Any binder for this site on RepA, a replication protein from Escherichia coli, has to cope with a surface that is both greasy and charged. The target's helices present leucines, methionines and aromatic rings alongside acids and bases, and a nearby loop runs from valine and proline straight into a pair of arginines. Nonpolar groups generally gain from being covered, whereas charged ones give up water reluctantly and need a suitable partner in return.

The target sequence: MDMRVLRLIKRSPMALDIYCWATYRVSYLKRGTIIPWLGLMEQMGSNYSDVRDFRRRFNDGLEKVQRAWPGLDATPTDKGLLIKPGAPQVPRRKKYRTEGY

The starting design, an 83-residue minibinder: SEEERELRKLILAGIARFAYISAKKKYPNITLDEYVDYARKKYDIDPKDKKEFRLFKRLAKRFMEKKNYKNYKEIVEEDEEEQ

Predicted structure:
């Protein structure tokens, strides 16, 4: 594990938010979906008043997250964030997966 | 490693935060137990993993009690100081 990338995520508030939010969101994602930018702001509890400013900050943070989590299949689009199922990449204890494992 | 354990705690706190935002929107009067159950089913937190589940419940309780949900890093630090 590249500790320099982990430290970059921990020191960047938006990148840390994205990492944590995506870990939660992909856990119950069944198929690819586009999350509209306003909905994403709501899901992340964002205080931004301008969705264009949020979108710019999000895109910068996502680039950092994807260095630490290359398997995160998330692509910004004009409509919103295209996000697809995938395994979370977190340093965690062995997780029980009930039926599907 | 200690840095990986710290990141794991931050992610768990972030999960509690984002699950709370989602749960509270759907169920404005949600109780702590209902919110924890909601989050567990979404993120697949096994209640048989007692150490992780207890930590998650403590973090979730702190989010539910606080009026400001902005800084889950601070929530982790407060939990660690009380342990």
């Amino acid at each position: 594990m590249d500790m320099r990338v982990l430290r970059l995520i921990k020191r960047s508030p938006m990148a840390l938010d994205i990492y944590c939010w995506a870990t939660y969101r992909v856990s119950y994602l069944k198929r690819g979906t586009i999350i509209p930018w306003l909905g994403l702001m709501e899901q992340m509890g964002s205080n931004y008043s301008d969705v264009r400013d949020f979108r710019r900050r999000f895109n910068d943070g996502l680039e950092k997250v994807q260095r630490a989590w290359p398997g995160l299949d998330a692509t910004p689009t004009d409509k919103g964030l295209l996000i697809k199922p995938g395994a979370p990449q977190v340093p965690r204890r062995k997780k029980y997966r009930t039926e599907g494992y | 490693s200690e840095e990986e354990r710290e990141l794991r705690k931050l992610i768990l706190a972030g999960i509690a935060r984002f699950a709370y935002i989602s749960a509270k929107k759907k169920y404005p009067n949600i109780t702590l137990d209902e919110y924890v159950d909601y989050a567990r089913k979404k993120y697949d937190i096994d209640p048989k993993d007692k150490k992780e589940f207890r930590l998650f419940k403590r973090l979730a309780k702190r989010f539910m009690e606080k009026k400001n949900y902005k800084n889950y890093k601070e929530i982790v630090e407060e939990d660690e100081e009380e342990q």

Every structure and binding outcome here was computed from a model of the interface, and none was measured.

In the starting design, the binder's first helix made most of the contacts, with support from Lys42 and Tyr43 on its second helix and Tyr72 on its fourth. Each mutant carried one new mutation and was compared with the incumbent, the best design up to that point.

For the Glu6→Gln mutant, the interface was predicted to bind about as well as before. Glu6, on the binder's first helix, had formed a salt bridge with the target's Lys10. Glutamine has a similar shape but no charge, and it found no lasting partner. The bridge was apparently worth little, as is common when water competes for both ions. The starting design remained the incumbent.

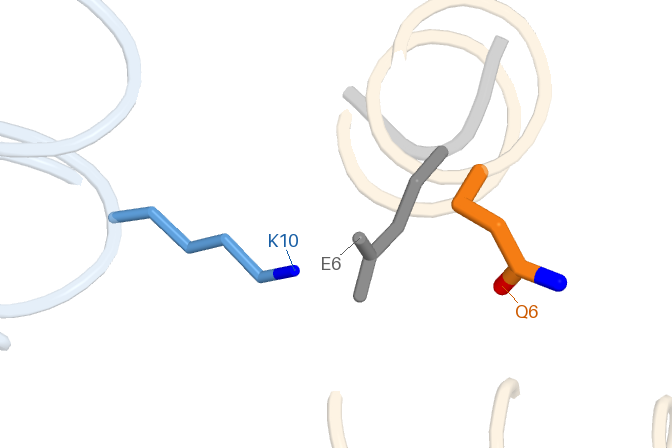
Glu6→Gln beside the target's Lys10, with the old side chain in gray, the new one in orange and target residues in blue. In every panel, a dashed line is a polar contact in that particular model; the text follows the consensus of the predictions, so the two can differ.

Modelling Glu52→Tyr gave essentially unaltered binding. Glu52, on the third helix, had no steady contact with the target in this design, while the tyrosine rested against the target's Arg92. An aromatic ring can pair well with arginine, but this extra contact brought no clear benefit, and the mutation was not kept.

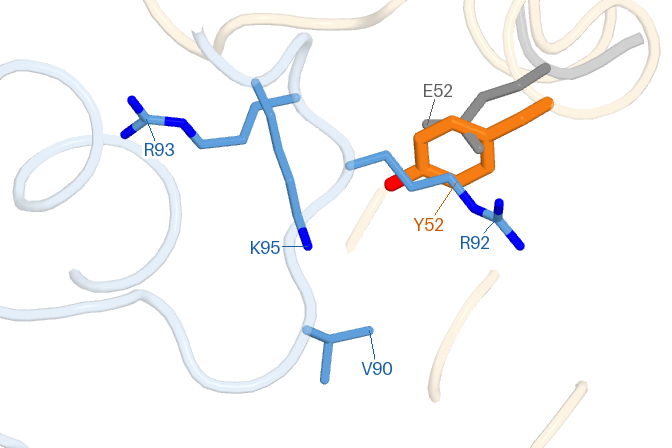
Glu52→Tyr with the target's Val90, Arg92, Arg93 and Lys95.

Leu10→Phe lowered the predicted affinity. On the first helix, Leu10 had only grazed the target's Lys10 and Cys20, and phenylalanine made equally marginal contact with Leu16 and Cys20. Elsewhere, the binder's Tyr43 lost touch with the target's Ser27. The ring may have disturbed the fit without finding a surface of its own to cover. Leucine stayed.

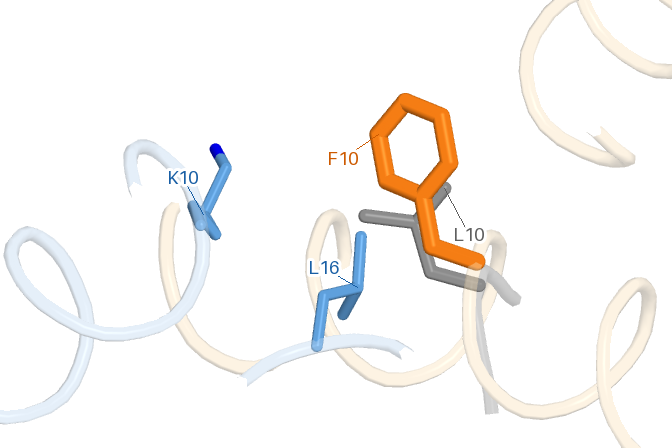
Leu10→Phe near the target's Lys10 and Leu16.

The binder bearing Leu7→Phe outperformed the incumbent in the predictions. One helical turn from position 10, Leu7 had touched the target's Leu6 and Pro91. Phenylalanine kept both and also reached Met1, Ile9, Lys10 and Tyr19. This is a largely nonpolar pocket, counting the hydrocarbon stem of the lysine, and the broad ring probably filled space that leucine had left open. This mutant became the incumbent.

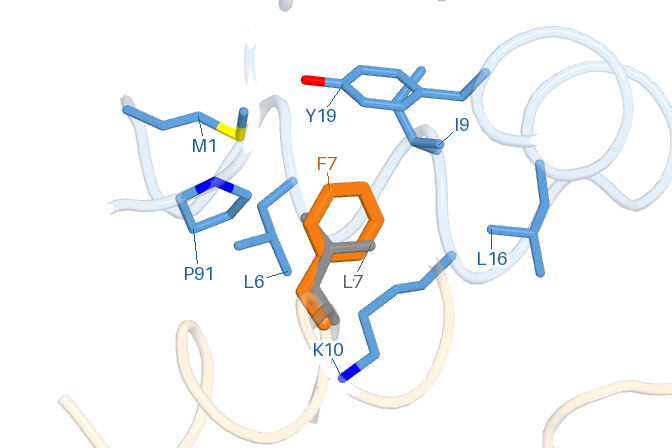
Leu7→Phe among the target's Met1, Leu6, Ile9, Lys10, Leu16, Tyr19 and Pro91.

With Ala19→Leu, the complex was predicted to be far less stable. Ala19, farther along the first helix, lay against the target's Tyr24. Leucine still touched that ring, but the binder's Lys42 no longer did, and its Lys25 stopped nestling against the target's Glu42. A likely reading is that a methyl group allowed a close approach, whereas the larger side chain crowded its neighbors out of position. Alanine was retained.

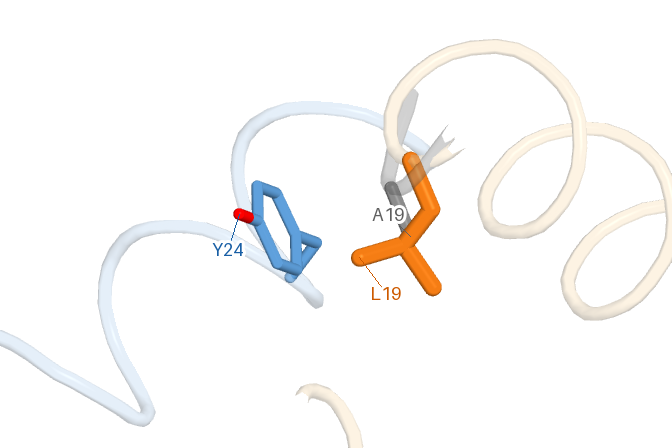
Ala19→Leu next to the target's Tyr24.

For the Phe7→Val mutant, the modelled interface bound far worse. Of the pocket that phenylalanine had occupied, valine touched only the target's Leu6, giving up Met1, Ile9, Lys10, Tyr19 and Pro91. Valine is nonpolar too, but it is short and also less comfortable in a helix. Taken with the leucine result, this suggested that the pocket rewarded reach as well as greasiness. Phe7 stayed in place.

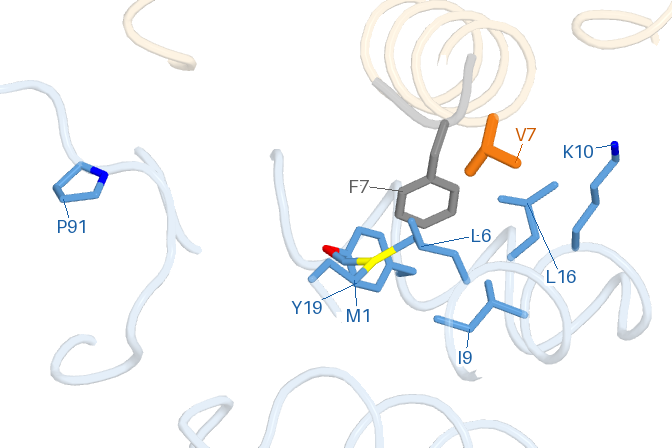
Phe7→Val with the target's Met1, Leu6, Ile9, Lys10, Leu16, Tyr19 and Pro91.

The prediction for Glu3→Ala was little change in binding. Near the start of the first helix, Glu3 had leaned on the target's Met3 and formed a salt bridge with its Arg7. Alanine preserved the methionine contact but not the bridge, and the binder's Glu4 slipped away from Met3. As at position 6, an ion pair at this end of the helix seemed dispensable. The incumbent was unchanged.

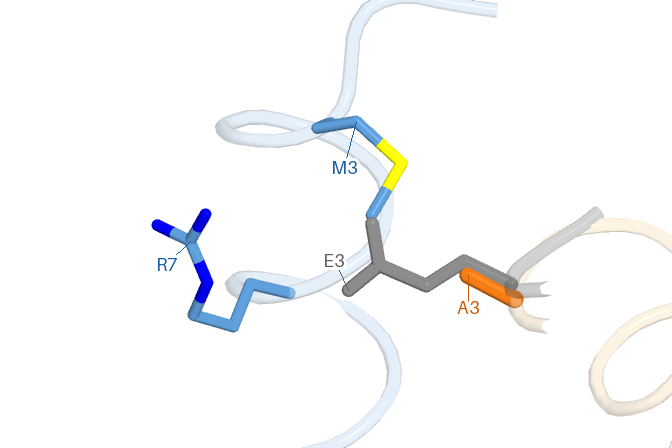
Glu3→Ala beside the target's Met3 and Arg7.

Glu52→Asp reduced the computed affinity. In the incumbent, Glu52 just brushed the target's Arg93, whereas aspartate, shorter by one methylene, formed a salt bridge with it. The contacts do not explain the decline. Aspartate's poorer fit in helices might have contributed, but in any case a new salt bridge did not guarantee a better prediction. Glutamate was kept.

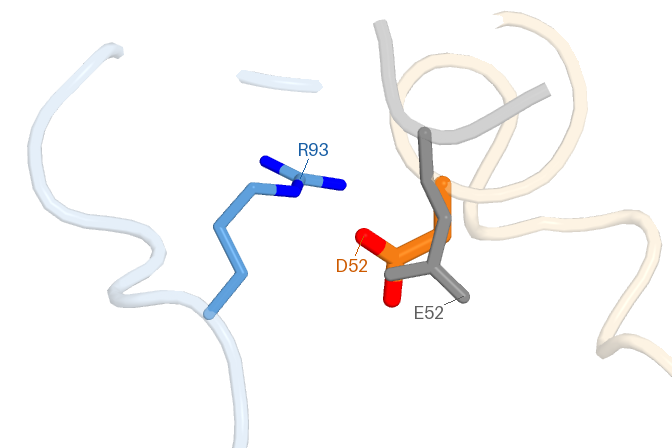
Glu52→Asp near the target's Arg93.

The mutant carrying Ser22→Glu was predicted to outperform the incumbent. Ser22, on the first helix, had hardly reached the target's Tyr24. Glutamate lay against that residue and made hydrogen bonds to both Tyr24 and Tyr28. Tyrosine offers a ring to rest on and a hydroxyl to bond with, and the longer polar side chain seemed able to use both features. The new incumbent carried Phe7 and Glu22.

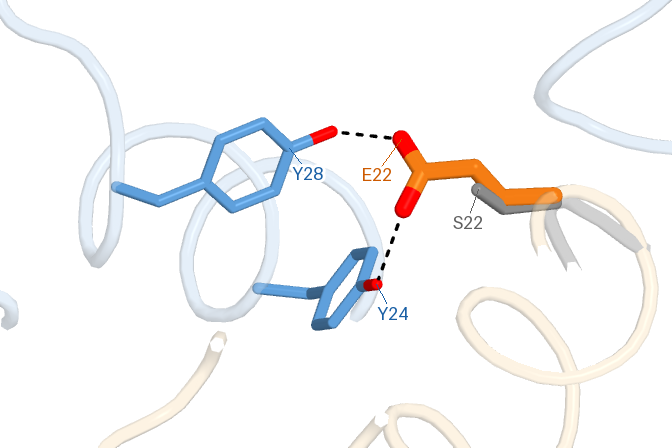
Ser22→Glu with the target's Tyr24 and Tyr28.

Once the binder acquired Arg8→Ile, the modelled complex was more stable. Arg8, on the first helix, had touched the target's Val90 and Arg93 and hydrogen-bonded to the backbone of Pro91, but it also put a positive charge close to that of Arg93. Isoleucine simply sat against Pro91. Meanwhile, the binder's Tyr43 settled against Arg93, and both Tyr43 and Asp44 gained backbone hydrogen bonds with it.

Removing the repulsion plausibly let the target's loop find better partners, which would explain how a residue making fewer contacts could help. Ile8 joined Phe7 and Glu22 in the incumbent, where the binder's Glu52 now formed a salt bridge with Arg93.

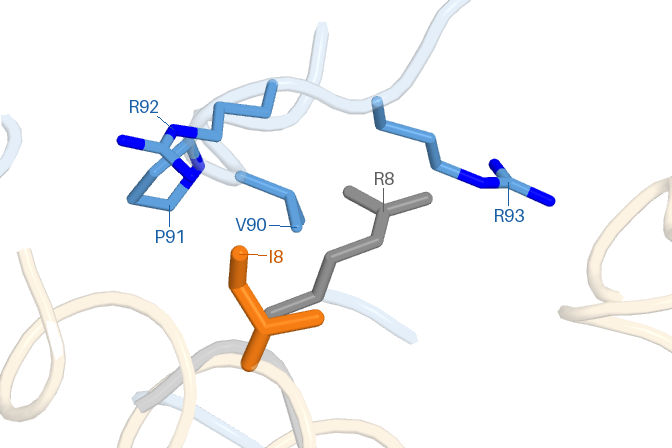
Arg8→Ile beside the target's Val90, Pro91, Arg92 and Arg93.

For the Glu52→Leu mutant, predicted binding was far worse. Leucine traded the salt bridge with the target's Arg93 for a contact with Arg92. The binder's Glu4 and Phe7 both lost the target's Pro91, and its Tyr43 lost the backbone hydrogen bond with Arg93, although its Lys42 gained one with the target's Ser27. Tyrosine had been tolerated here earlier, before the bridge existed, so the glutamate may have become important only once the loop had settled around Ile8. The mutation was dropped.

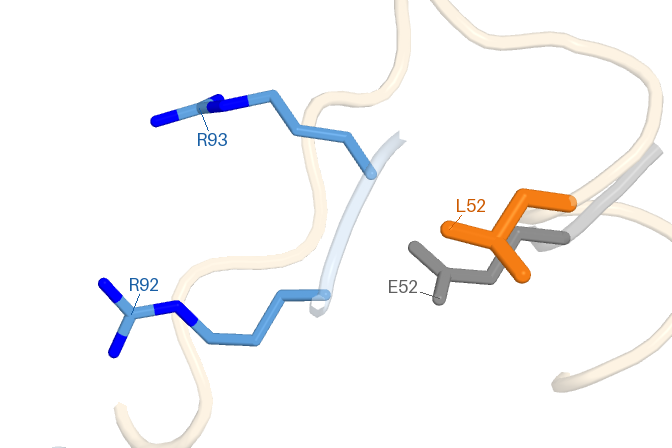
Glu52→Leu near the target's Arg92 and Arg93.

Modelling Phe18→Leu gave severely impaired binding. Phe18, midway along the first helix, had covered the target's Asp17, Cys20, Trp21 and Met44, and leucine kept all but Asp17. The binder's Ile11, Ile21 and Tyr43 also lost their respective contacts with the target's Thr23, Gln43 and Arg93, while its Arg17 gained a hydrogen bond to the backbone of the target's Gly45. The flat ring probably suited this aromatic, sulfur-rich patch and helped seat the whole helix. Phe18 remained.

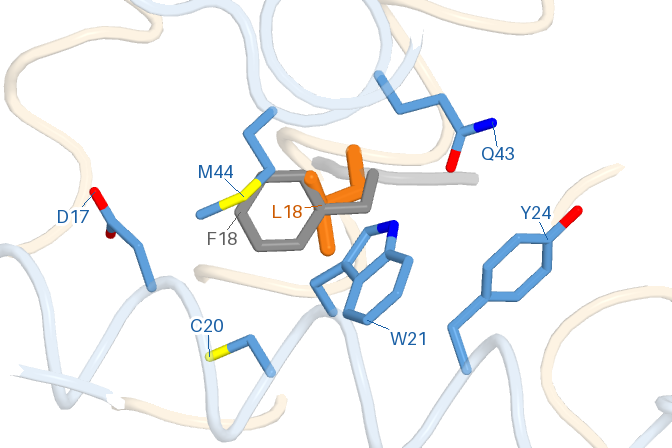
Phe18→Leu among the target's Asp17, Cys20, Trp21, Tyr24, Gln43 and Met44.

Glu52→Gln sharply lowered the predicted affinity. Where glutamate had paired with the target's Arg93, glutamine made no steady contact. The binder's Glu4 and Phe7 again lost the target's Pro91, and Phe7 lost Met1 as well. The backbone hydrogen bond between the binder's Lys42 and the target's Ser27 reappeared without rescuing the result. Because glutamine nearly matches glutamate in shape, the charge seemed to be what held the loop in this incumbent, though the earlier aspartate mutant warned against assuming that any acid would do. Glu52 was retained.

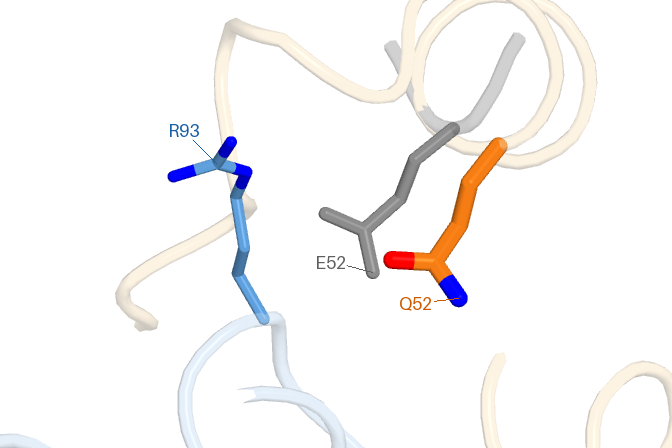
Glu52→Gln beside the target's Arg93.

The binder bearing Ile45→Trp fell far short of the incumbent in the predictions. Ile45, in the loop after the second helix, had only skimmed the target's Arg93, and tryptophan made no lasting contact with the target. Next door, the binder's Asp44 lost its backbone hydrogen bond with Arg93, while its Glu4 and Phe7 parted from the target's Pro91. The bulky indole may have distorted the binder loop that supported this region. Isoleucine stayed.

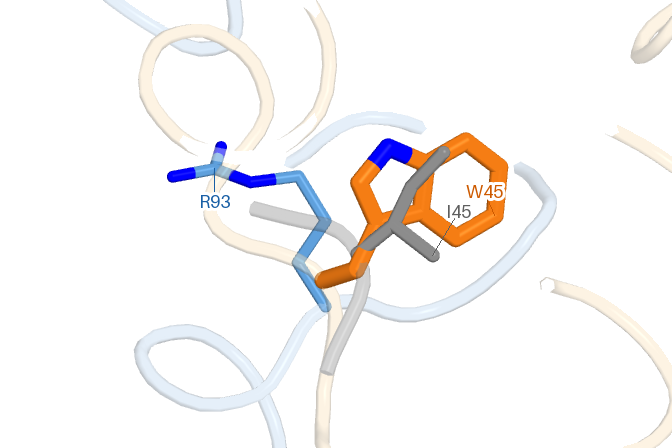
Ile45→Trp near the target's Arg93.

With Ala19→Arg, the complex was expected to be much less stable. Like alanine, arginine touched the target's Tyr24, but the binder shifted on the target. Its Phe18 picked up a contact with Tyr24, while Glu4 lost the target's Pro91 and Phe7 lost both Pro91 and Met1. Since greasy leucine and charged arginine both fared badly, size was the likeliest shared problem. Ala19 was kept.

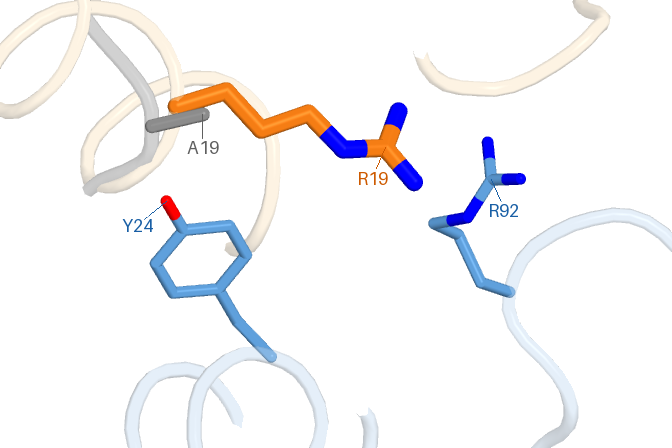
Ala19→Arg with the target's Tyr24 and Arg92.

For the Glu22→Gln mutant, the computed interface bound about the same. Glutamine preserved the hydrogen bonds to the target's Tyr24 and Tyr28 and still lay against Tyr24. Elsewhere, the binder's Arg17 gained a hydrogen bond to the backbone of the target's Gly45, and its Glu4 lost the target's Pro91. Position 22 therefore seemed to need length and hydrogen bonding more than a negative charge. The incumbent kept its glutamate.

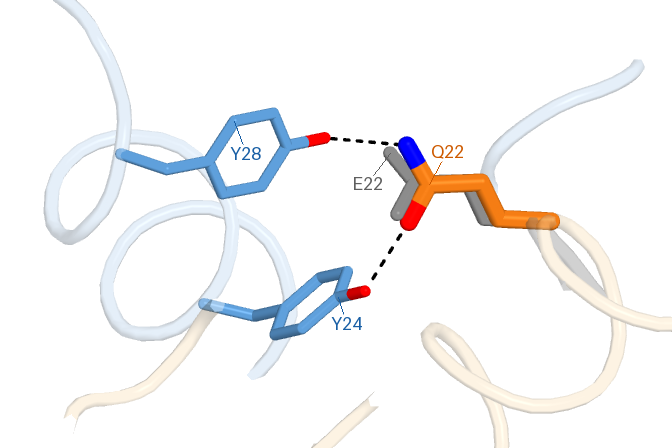
Glu22→Gln beside the target's Tyr24 and Tyr28.

The best design overall combined Leu7→Phe, Arg8→Ile and Ser22→Glu. It was predicted to bind far better than the starting design, and its interface was modelled with confidence.

The final sequence: SEEEREFIKLILAGIARFAYIEAKKKYPNITLDEYVDYARKKYDIDPKDKKEFRLFKRLAKRFMEKKNYKNYKEIVEEDEEEQ

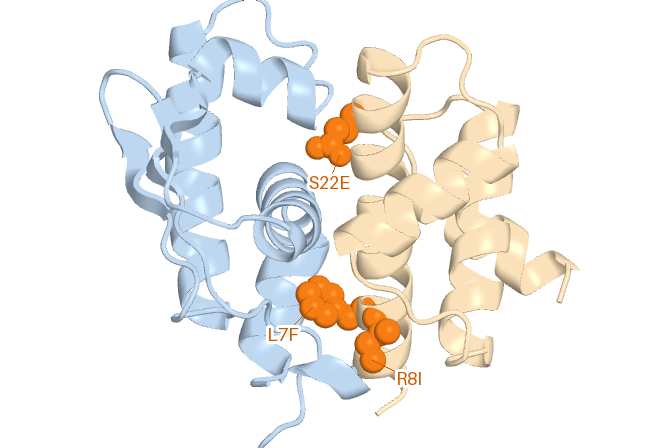
The whole final complex, with the target in pale blue, the binder in pale orange and the side chains that differ from the start as orange spheres.

Against this target, the predictions favor a helix anchored by aromatic rings at binder positions 7 and 18. The first fills the pocket around the target's Leu6, Ile9, Tyr19 and Pro91, and the second covers its Cys20, Trp21 and Met44. Smaller aliphatic residues did worse at both, though an extra ring at position 10 was unhelpful. Facing the target's Tyr24, the preferred arrangement is a small alanine at position 19 and a longer hydrogen-bonding residue at 22, either glutamate or glutamine, that also reaches Tyr28.

At the target's arginine-rich loop, the predictions favor nonpolar isoleucine over a positive charge at binder position 8. With that in place, they favor glutamate at 52 to pair with the target's Arg93, which the binder's Tyr43 and Asp44 also hold through backbone hydrogen bonds. They argue against bulk at 19, tryptophan at 45 and neutralizing Glu52 once it is engaged. The salt bridges from binder positions 3 and 6 could each be given up with little predicted cost.